Scientist: The target is an ECF-subfamily RNA polymerase sigma-70 factor from Pedobacter: MKSDKHKSSDLELLLSLKKGNKTAYAEIYERYWSLLLQHAIGMLQDEDIAQDVVQDIFQMLWEKHPVLNIHTSLSSFLYTAVRYRILDQFKRSKIEDRFLSTLLTEMECAVTSTDDAIAEKEFARKMEYGLSKLPPKMRRVFELSRIHEYSYREISEEMNLSDNTVKRQISNALKIMRESVKKGYLFFCY

The starting design is a 92-residue minibinder: MLEEIIKKAEKGSLSSEESIKIAEELLDYVKKKGKKSKEEKKIIIQILKLIIKNGPVNQEVMRLMAQISRNAGLSKESVLEILKMANKAMLN

Where do they meet?

Colleague: Binder helices 4 and 5 lie along the target from about His71 to Thr112. Helix 4 meets target Leu104, Met107 and Glu108, while helix 5 runs from target Ile95 and Leu100 to Thr80 and Tyr84. These structures and all the outcomes are computed, with no lab measurement.

Scientist: The first round pairs K76V with K84L. Is the predicted binding stronger, weaker or unchanged?

Colleague: Far weaker. In helix 5, Lys76 hydrogen-bonds to the backbone of target Ile95, and Lys84 forms a salt bridge with target Asp88. Neither hydrophobic replacement can make those bonds, and no reliable complex is predicted. This round cannot separate the two mutations.

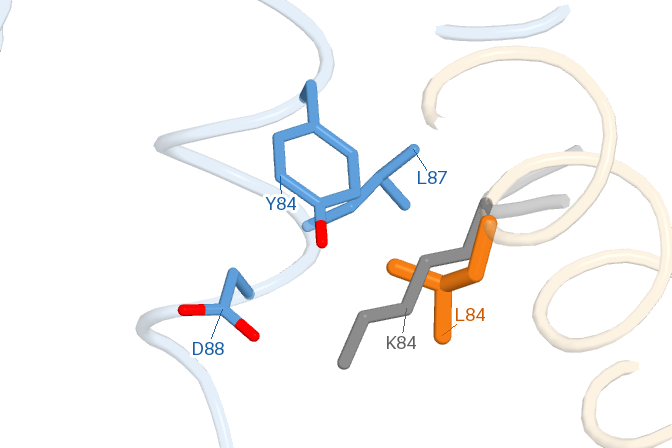
K84L overlaid on the baseline pose near target Tyr84, Leu87 and Asp88, with the old side chain gray, the new one orange and target residues blue. Each close-up shows one of several predicted models, with close polar atoms joined by dashes; the text goes by what most predictions agree on, which may be fewer bonds.

Scientist: Should I worry that V79Q might wreck binding?

Colleague: Yes, binding is predicted to worsen sharply. Val79 in helix 5 rests against target Leu100. The variant has no dependable placement, perhaps because a polar amide is a poor partner for that leucine.

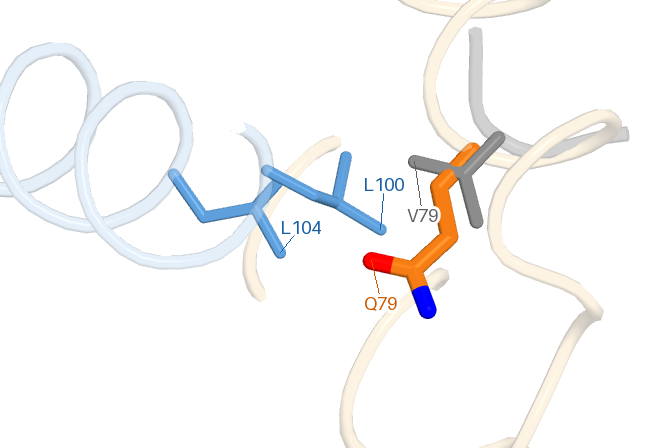
V79Q overlaid on the baseline pose, beside target Leu100 and Leu104.

Scientist: How would you characterise the effect of R63H?

Colleague: Very unfavourable: modelled binding suffers badly. Arg63 in helix 4 lies against target Glu108 and Thr112. Histidine is shorter and mostly uncharged, so it may suit this acidic spot less well, though the variant's position is too uncertain to tell.

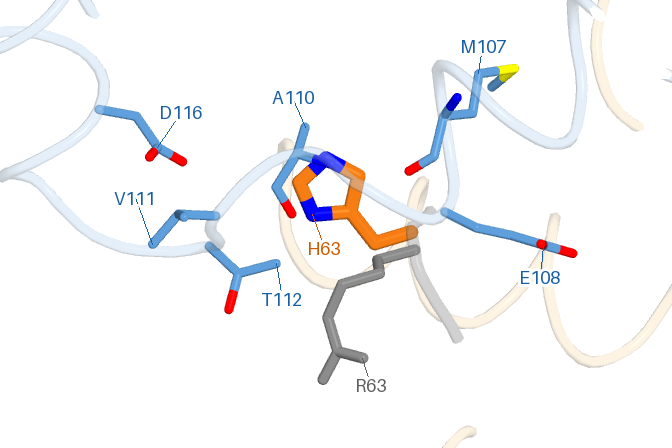
R63H with target Met107, Glu108 and Thr112.

Scientist: Would L91F make the binder better?

Colleague: Probably not; it looks far worse in the prediction. Leu91, at the end of helix 5, nestles among target Phe77, Thr80, Ala81 and Tyr84. No convincing complex emerges with phenylalanine, which suggests that a larger, rigid ring does not fit.

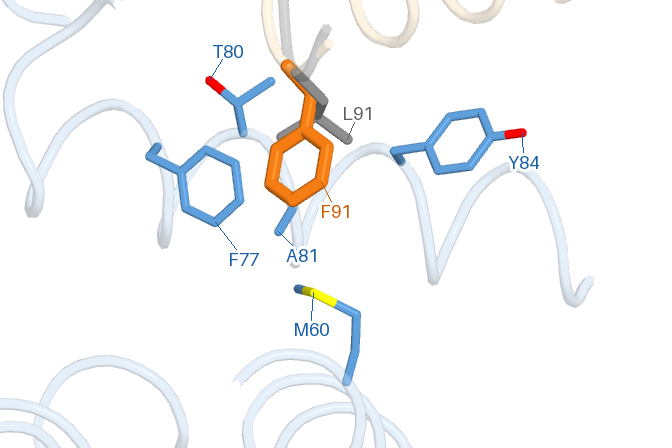
L91F overlaid on the baseline pose, among target Phe77, Thr80, Ala81 and Tyr84.

Scientist: Is M62L with K84L beneficial, detrimental or neutral?

Colleague: About neutral, as predicted, so neither is kept. Leu62 in helix 4 touches target Met107 as methionine does. Binder Leu84 gives up the salt bridge but lies against target Tyr84, Leu87, Asp88 and Lys91. That bridge seems dispensable here, which points to K76V as the likelier problem in the first round, without proving it.

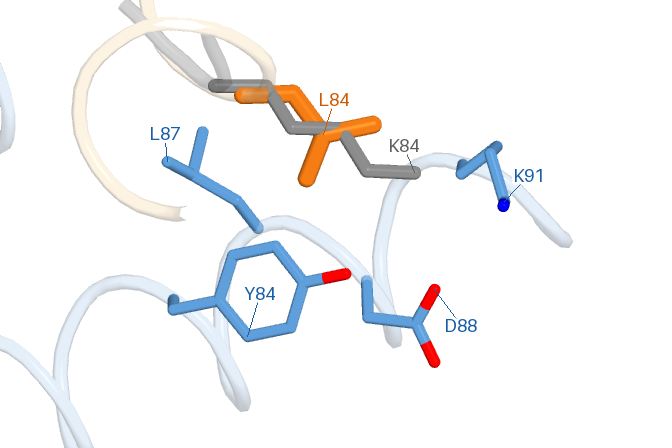
K84L with target Tyr84, Leu87, Asp88 and Lys91.

Scientist: Where does M62R land relative to the baseline?

Colleague: Far below it, with no trustworthy binding arrangement predicted. Both methionine and leucine at binder position 62 offer target Met107 a hydrophobic surface. Arginine probably brings a charge that is costly to bury there.

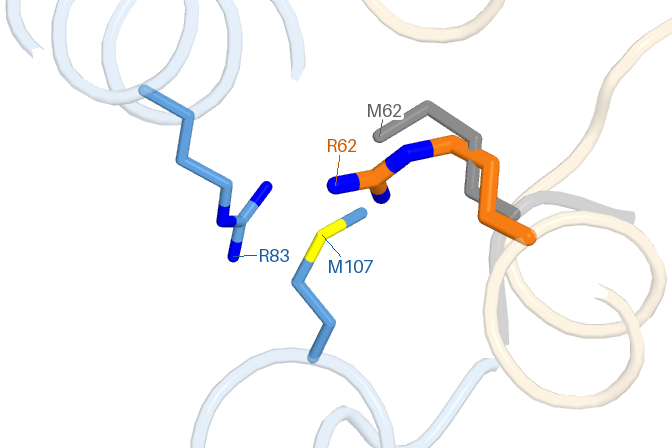
M62R with target Arg83 and Met107.

Scientist: Does L80N give a stronger binder, a weaker one or no change?

Colleague: A much weaker one is predicted. Leu80 in helix 5 sits against target Ile95 and Leu100. Small, polar asparagine presumably covers that greasy patch poorly, and the variant cannot be placed with confidence.

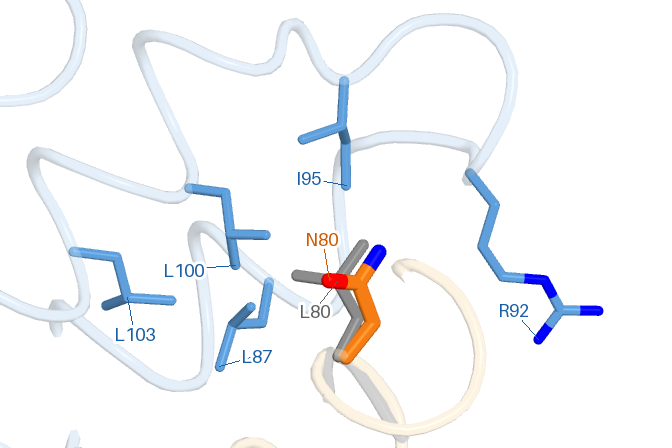
L80N overlaid on the baseline pose, near target Leu87, Ile95 and Leu100.

Scientist: I'm worried about Q67E with M90A. Should I be?

Colleague: Yes, predicted binding falls steeply, leaving the pose uncertain. Gln67 in helix 4 touches target Glu108, which could repel a glutamate. Met90 in helix 5 reaches target Thr72 and Thr80, which alanine may be too short to do. Either or both could be responsible.

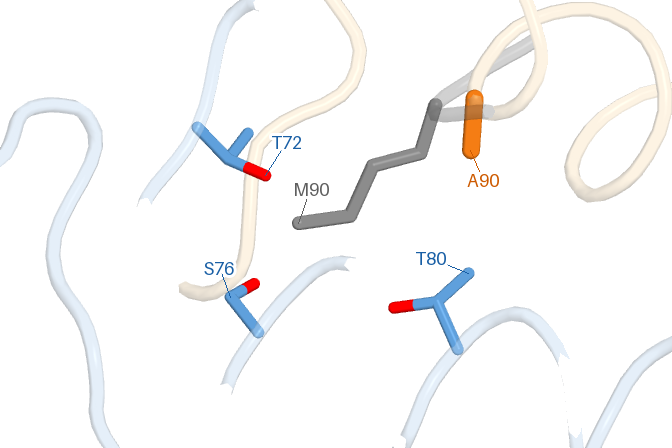
M90A overlaid on the baseline pose, near target Thr72, Ser76 and Thr80.

Scientist: Characterise N58S with V79I.

Colleague: Neutral: computed binding is essentially unaltered, and the starting design remains the baseline. Binder position 58, in a loop, makes no lasting target contact either way. Ile79 keeps the contact with target Leu100, consistent with that spot wanting a hydrophobic partner.

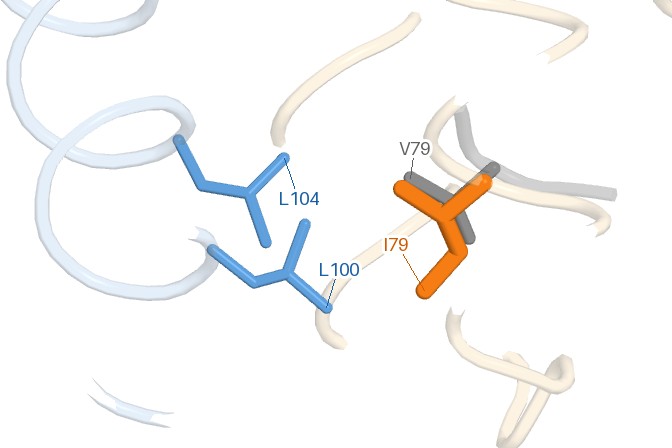
V79I with target Leu100 and Leu104.

Scientist: Would E60T with N87E improve the binder?

Colleague: Probably not; the prediction is far worse, with no credible pose. Glu60 in helix 4 touches target Thr112. Asn87 in helix 5 sits among target Thr80, Arg83 and Tyr84, hydrogen-bonding to the arginine. Glutamate might seem a natural partner for that arginine, so the contacts offer no clear explanation, and neither mutation is isolated.

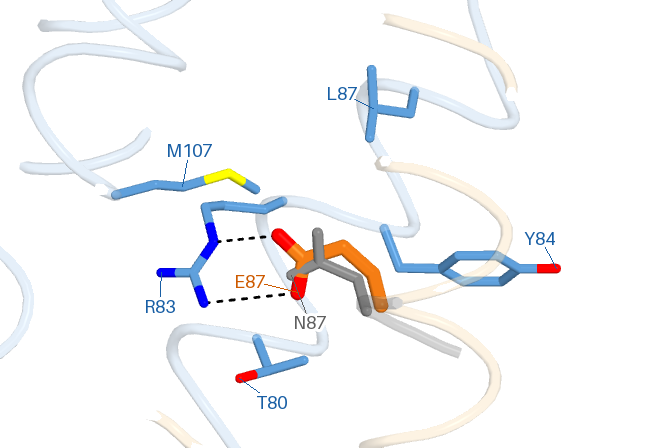
N87E with target Thr80, Arg83 and Tyr84.

Scientist: Choose a label for N87V: beneficial, detrimental or neutral.

Colleague: Strongly detrimental to predicted binding, and the complex becomes uncertain. Valine cannot make binder Asn87's hydrogen bond to target Arg83, and its short, branched side chain may offer too little packing in return.

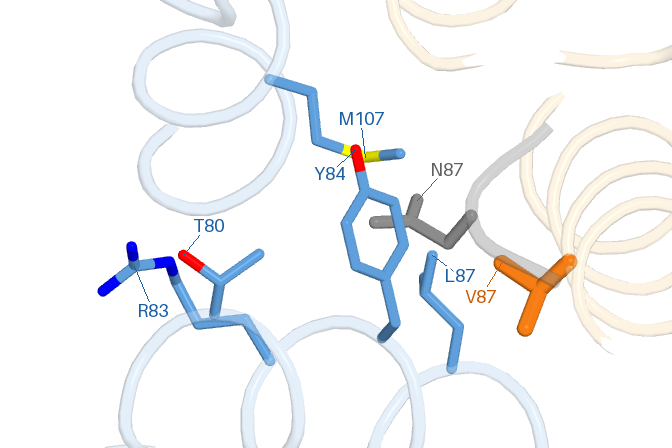
N87V with target Thr80, Arg83 and Tyr84.

Scientist: Where does N87R stand against the baseline?

Colleague: Far below it in the prediction, again without a reliable pose. Replacing binder Asn87 with arginine would put a positive charge beside target Arg83, so repulsion is a plausible cause.

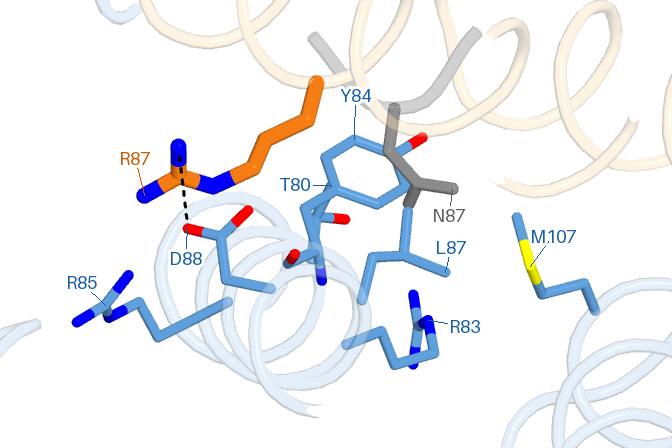
N87R with target Arg83, Tyr84 and Asp88.

Scientist: Sort L83F for me: stronger, weaker or no change?

Colleague: Weaker, as modelled. Leu83 in helix 5 contacts target Leu103 and Met107. Phenylalanine keeps both and adds target Leu104, but binder Gln59 and Asn87 lose their packing against target Thr112 and Arg83, respectively. The bulkier ring may shift the helices enough to cost more than it gains.

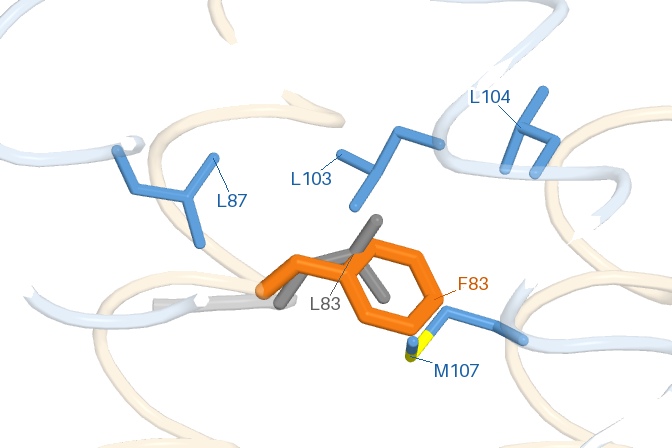
L83F with target Leu103, Leu104 and Met107.

Scientist: Should I fear for binding with E60K and A66S?

Colleague: Yes, it is predicted to worsen. Binder Lys60 loses the glutamate's contact with target Thr112. Ala66, also in helix 4, fits against target Leu104 and Met107, whereas serine only grazes them and Glu108. A hydroxyl may be unwelcome on that hydrophobic surface, but either mutation could contribute.

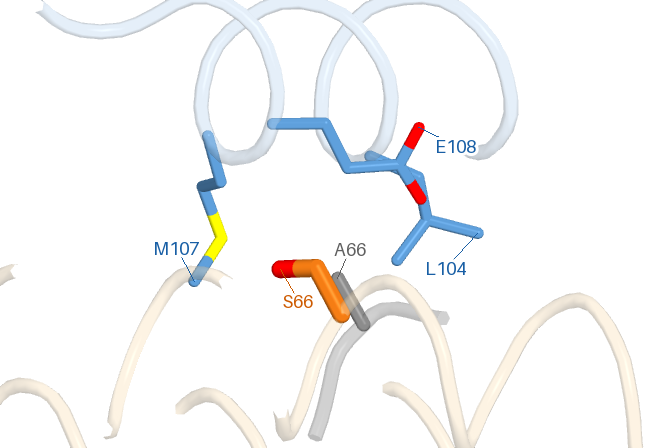
A66S with target Leu104, Met107 and Glu108.

Scientist: What is the effect of Q59R with N92V?

Colleague: Unfavourable: predicted binding suffers. Gln59 in helix 4 hydrogen-bonds to target Ser76 and touches Thr112. Arginine loses both and sits near target Arg83, a like charge, while binder Met90 leaves target Thr80. The binder's terminal residue keeps its backbone hydrogen bond to target His71 as valine, so Q59R is the likelier cause, though it is not isolated.

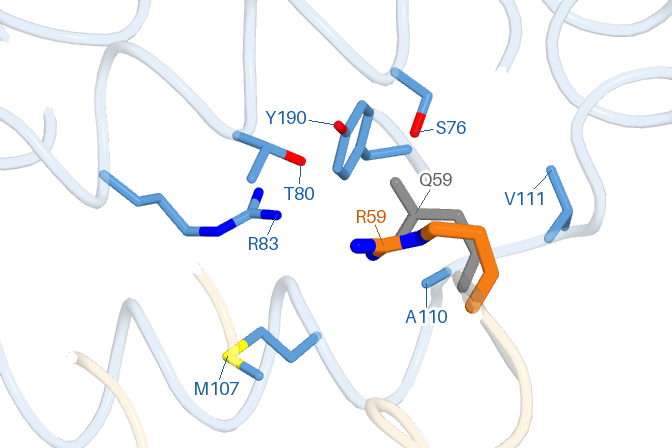
Q59R with target Ser76, Thr80 and Arg83.

Scientist: Would N87Y with M90Q make a better binder?

Colleague: Probably, yes. Predicted binding improves, and both mutations enter the baseline. Binder Tyr87 lacks the hydrogen bond to target Arg83, but still lies against target Thr80, Arg83 and Tyr84 and now reaches the target's Leu87. Binder Gln90 only brushes target Thr80 and loses Thr72. Elsewhere, binder Val79 gains target Leu104, and binder Leu83 loses target Leu103. A broad, uncharged ring may supply packing that valine, glutamate and arginine cannot, but the gain belongs to the pair.

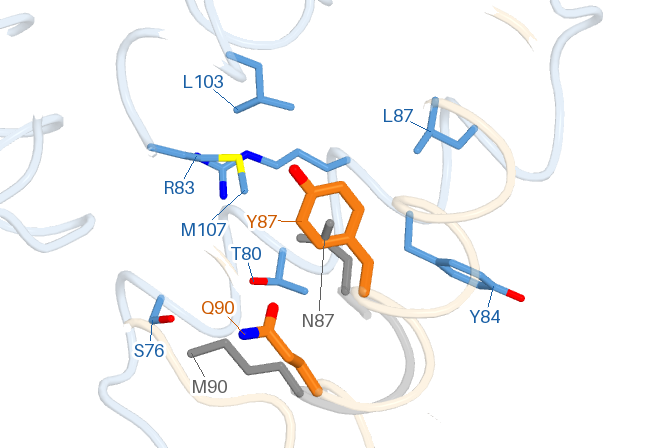
N87Y and M90Q with target Thr80, Arg83, Tyr84 and Leu87.

Scientist: Which label fits E81D: beneficial, detrimental or neutral?

Colleague: Beneficial, by prediction, and it joins the baseline. Glu81 in helix 5 has no persistent target contact, whereas aspartate forms a salt bridge with target Arg92. The charge is the same, so the shorter side chain probably positions it better. Binder Gln59 also gains a hydrogen bond to the backbone of target Val111.

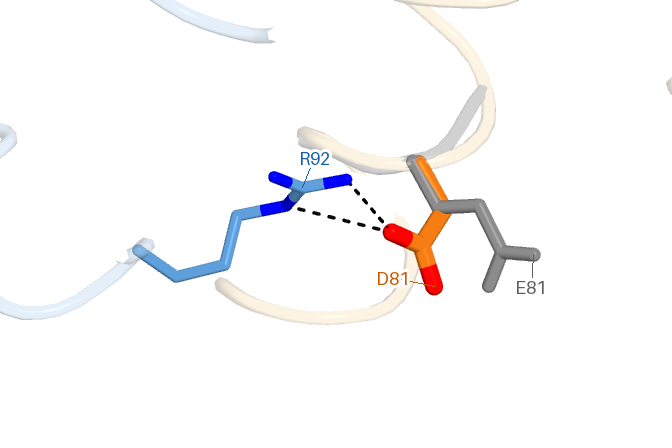
E81D beside target Arg92, with the earlier binder overlaid on the variant's pose.

Scientist: Which design is best overall?

Colleague: The one carrying E81D, N87Y and M90Q, which has a confidently modelled interface and is predicted to bind far better than the start: MLEEIIKKAEKGSLSSEESIKIAEELLDYVKKKGKKSKEEKKIIIQILKLIIKNGPVNQEVMRLMAQISRNAGLSKESVLDILKMAYKAQLN

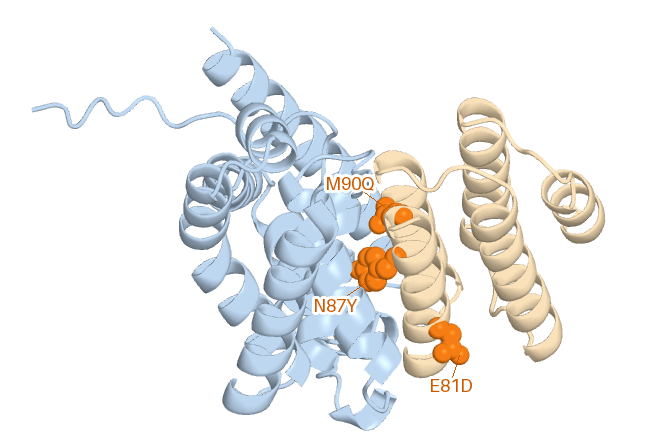
The whole final complex, with the target pale blue, the binder pale orange and side chains that differ from the start as orange spheres.

Scientist: So what does this target want from a binder?

Colleague: The predictions favour a closely fitted hydrophobic face. That means methionine or perhaps leucine at binder position 62, alanine at 66, valine or isoleucine at 79, and leucines at 80 and 83, together covering target Ile95, Leu100, Leu104 and Met107. Around target Thr80 and Tyr84, they favour binder Leu91, and Tyr87 paired with Gln90.

Polar contacts border that face. Binder Asp81 pairs with target Arg92, and binder Gln59 and Lys76 hydrogen-bond to the target backbone. Binder Arg63 is preferred over histidine beside target Glu108. Binder Arg70 forms a salt bridge with that glutamate, though no round tests it, while the bridge from binder Lys84 looks replaceable.

The predictions argue against polar or charged side chains at binder positions 62, 79 and 80, phenylalanine at 83 or 91, valine at 87, and new positive charge near target Arg83. Extra bulk seems to pay only where the target has room for it.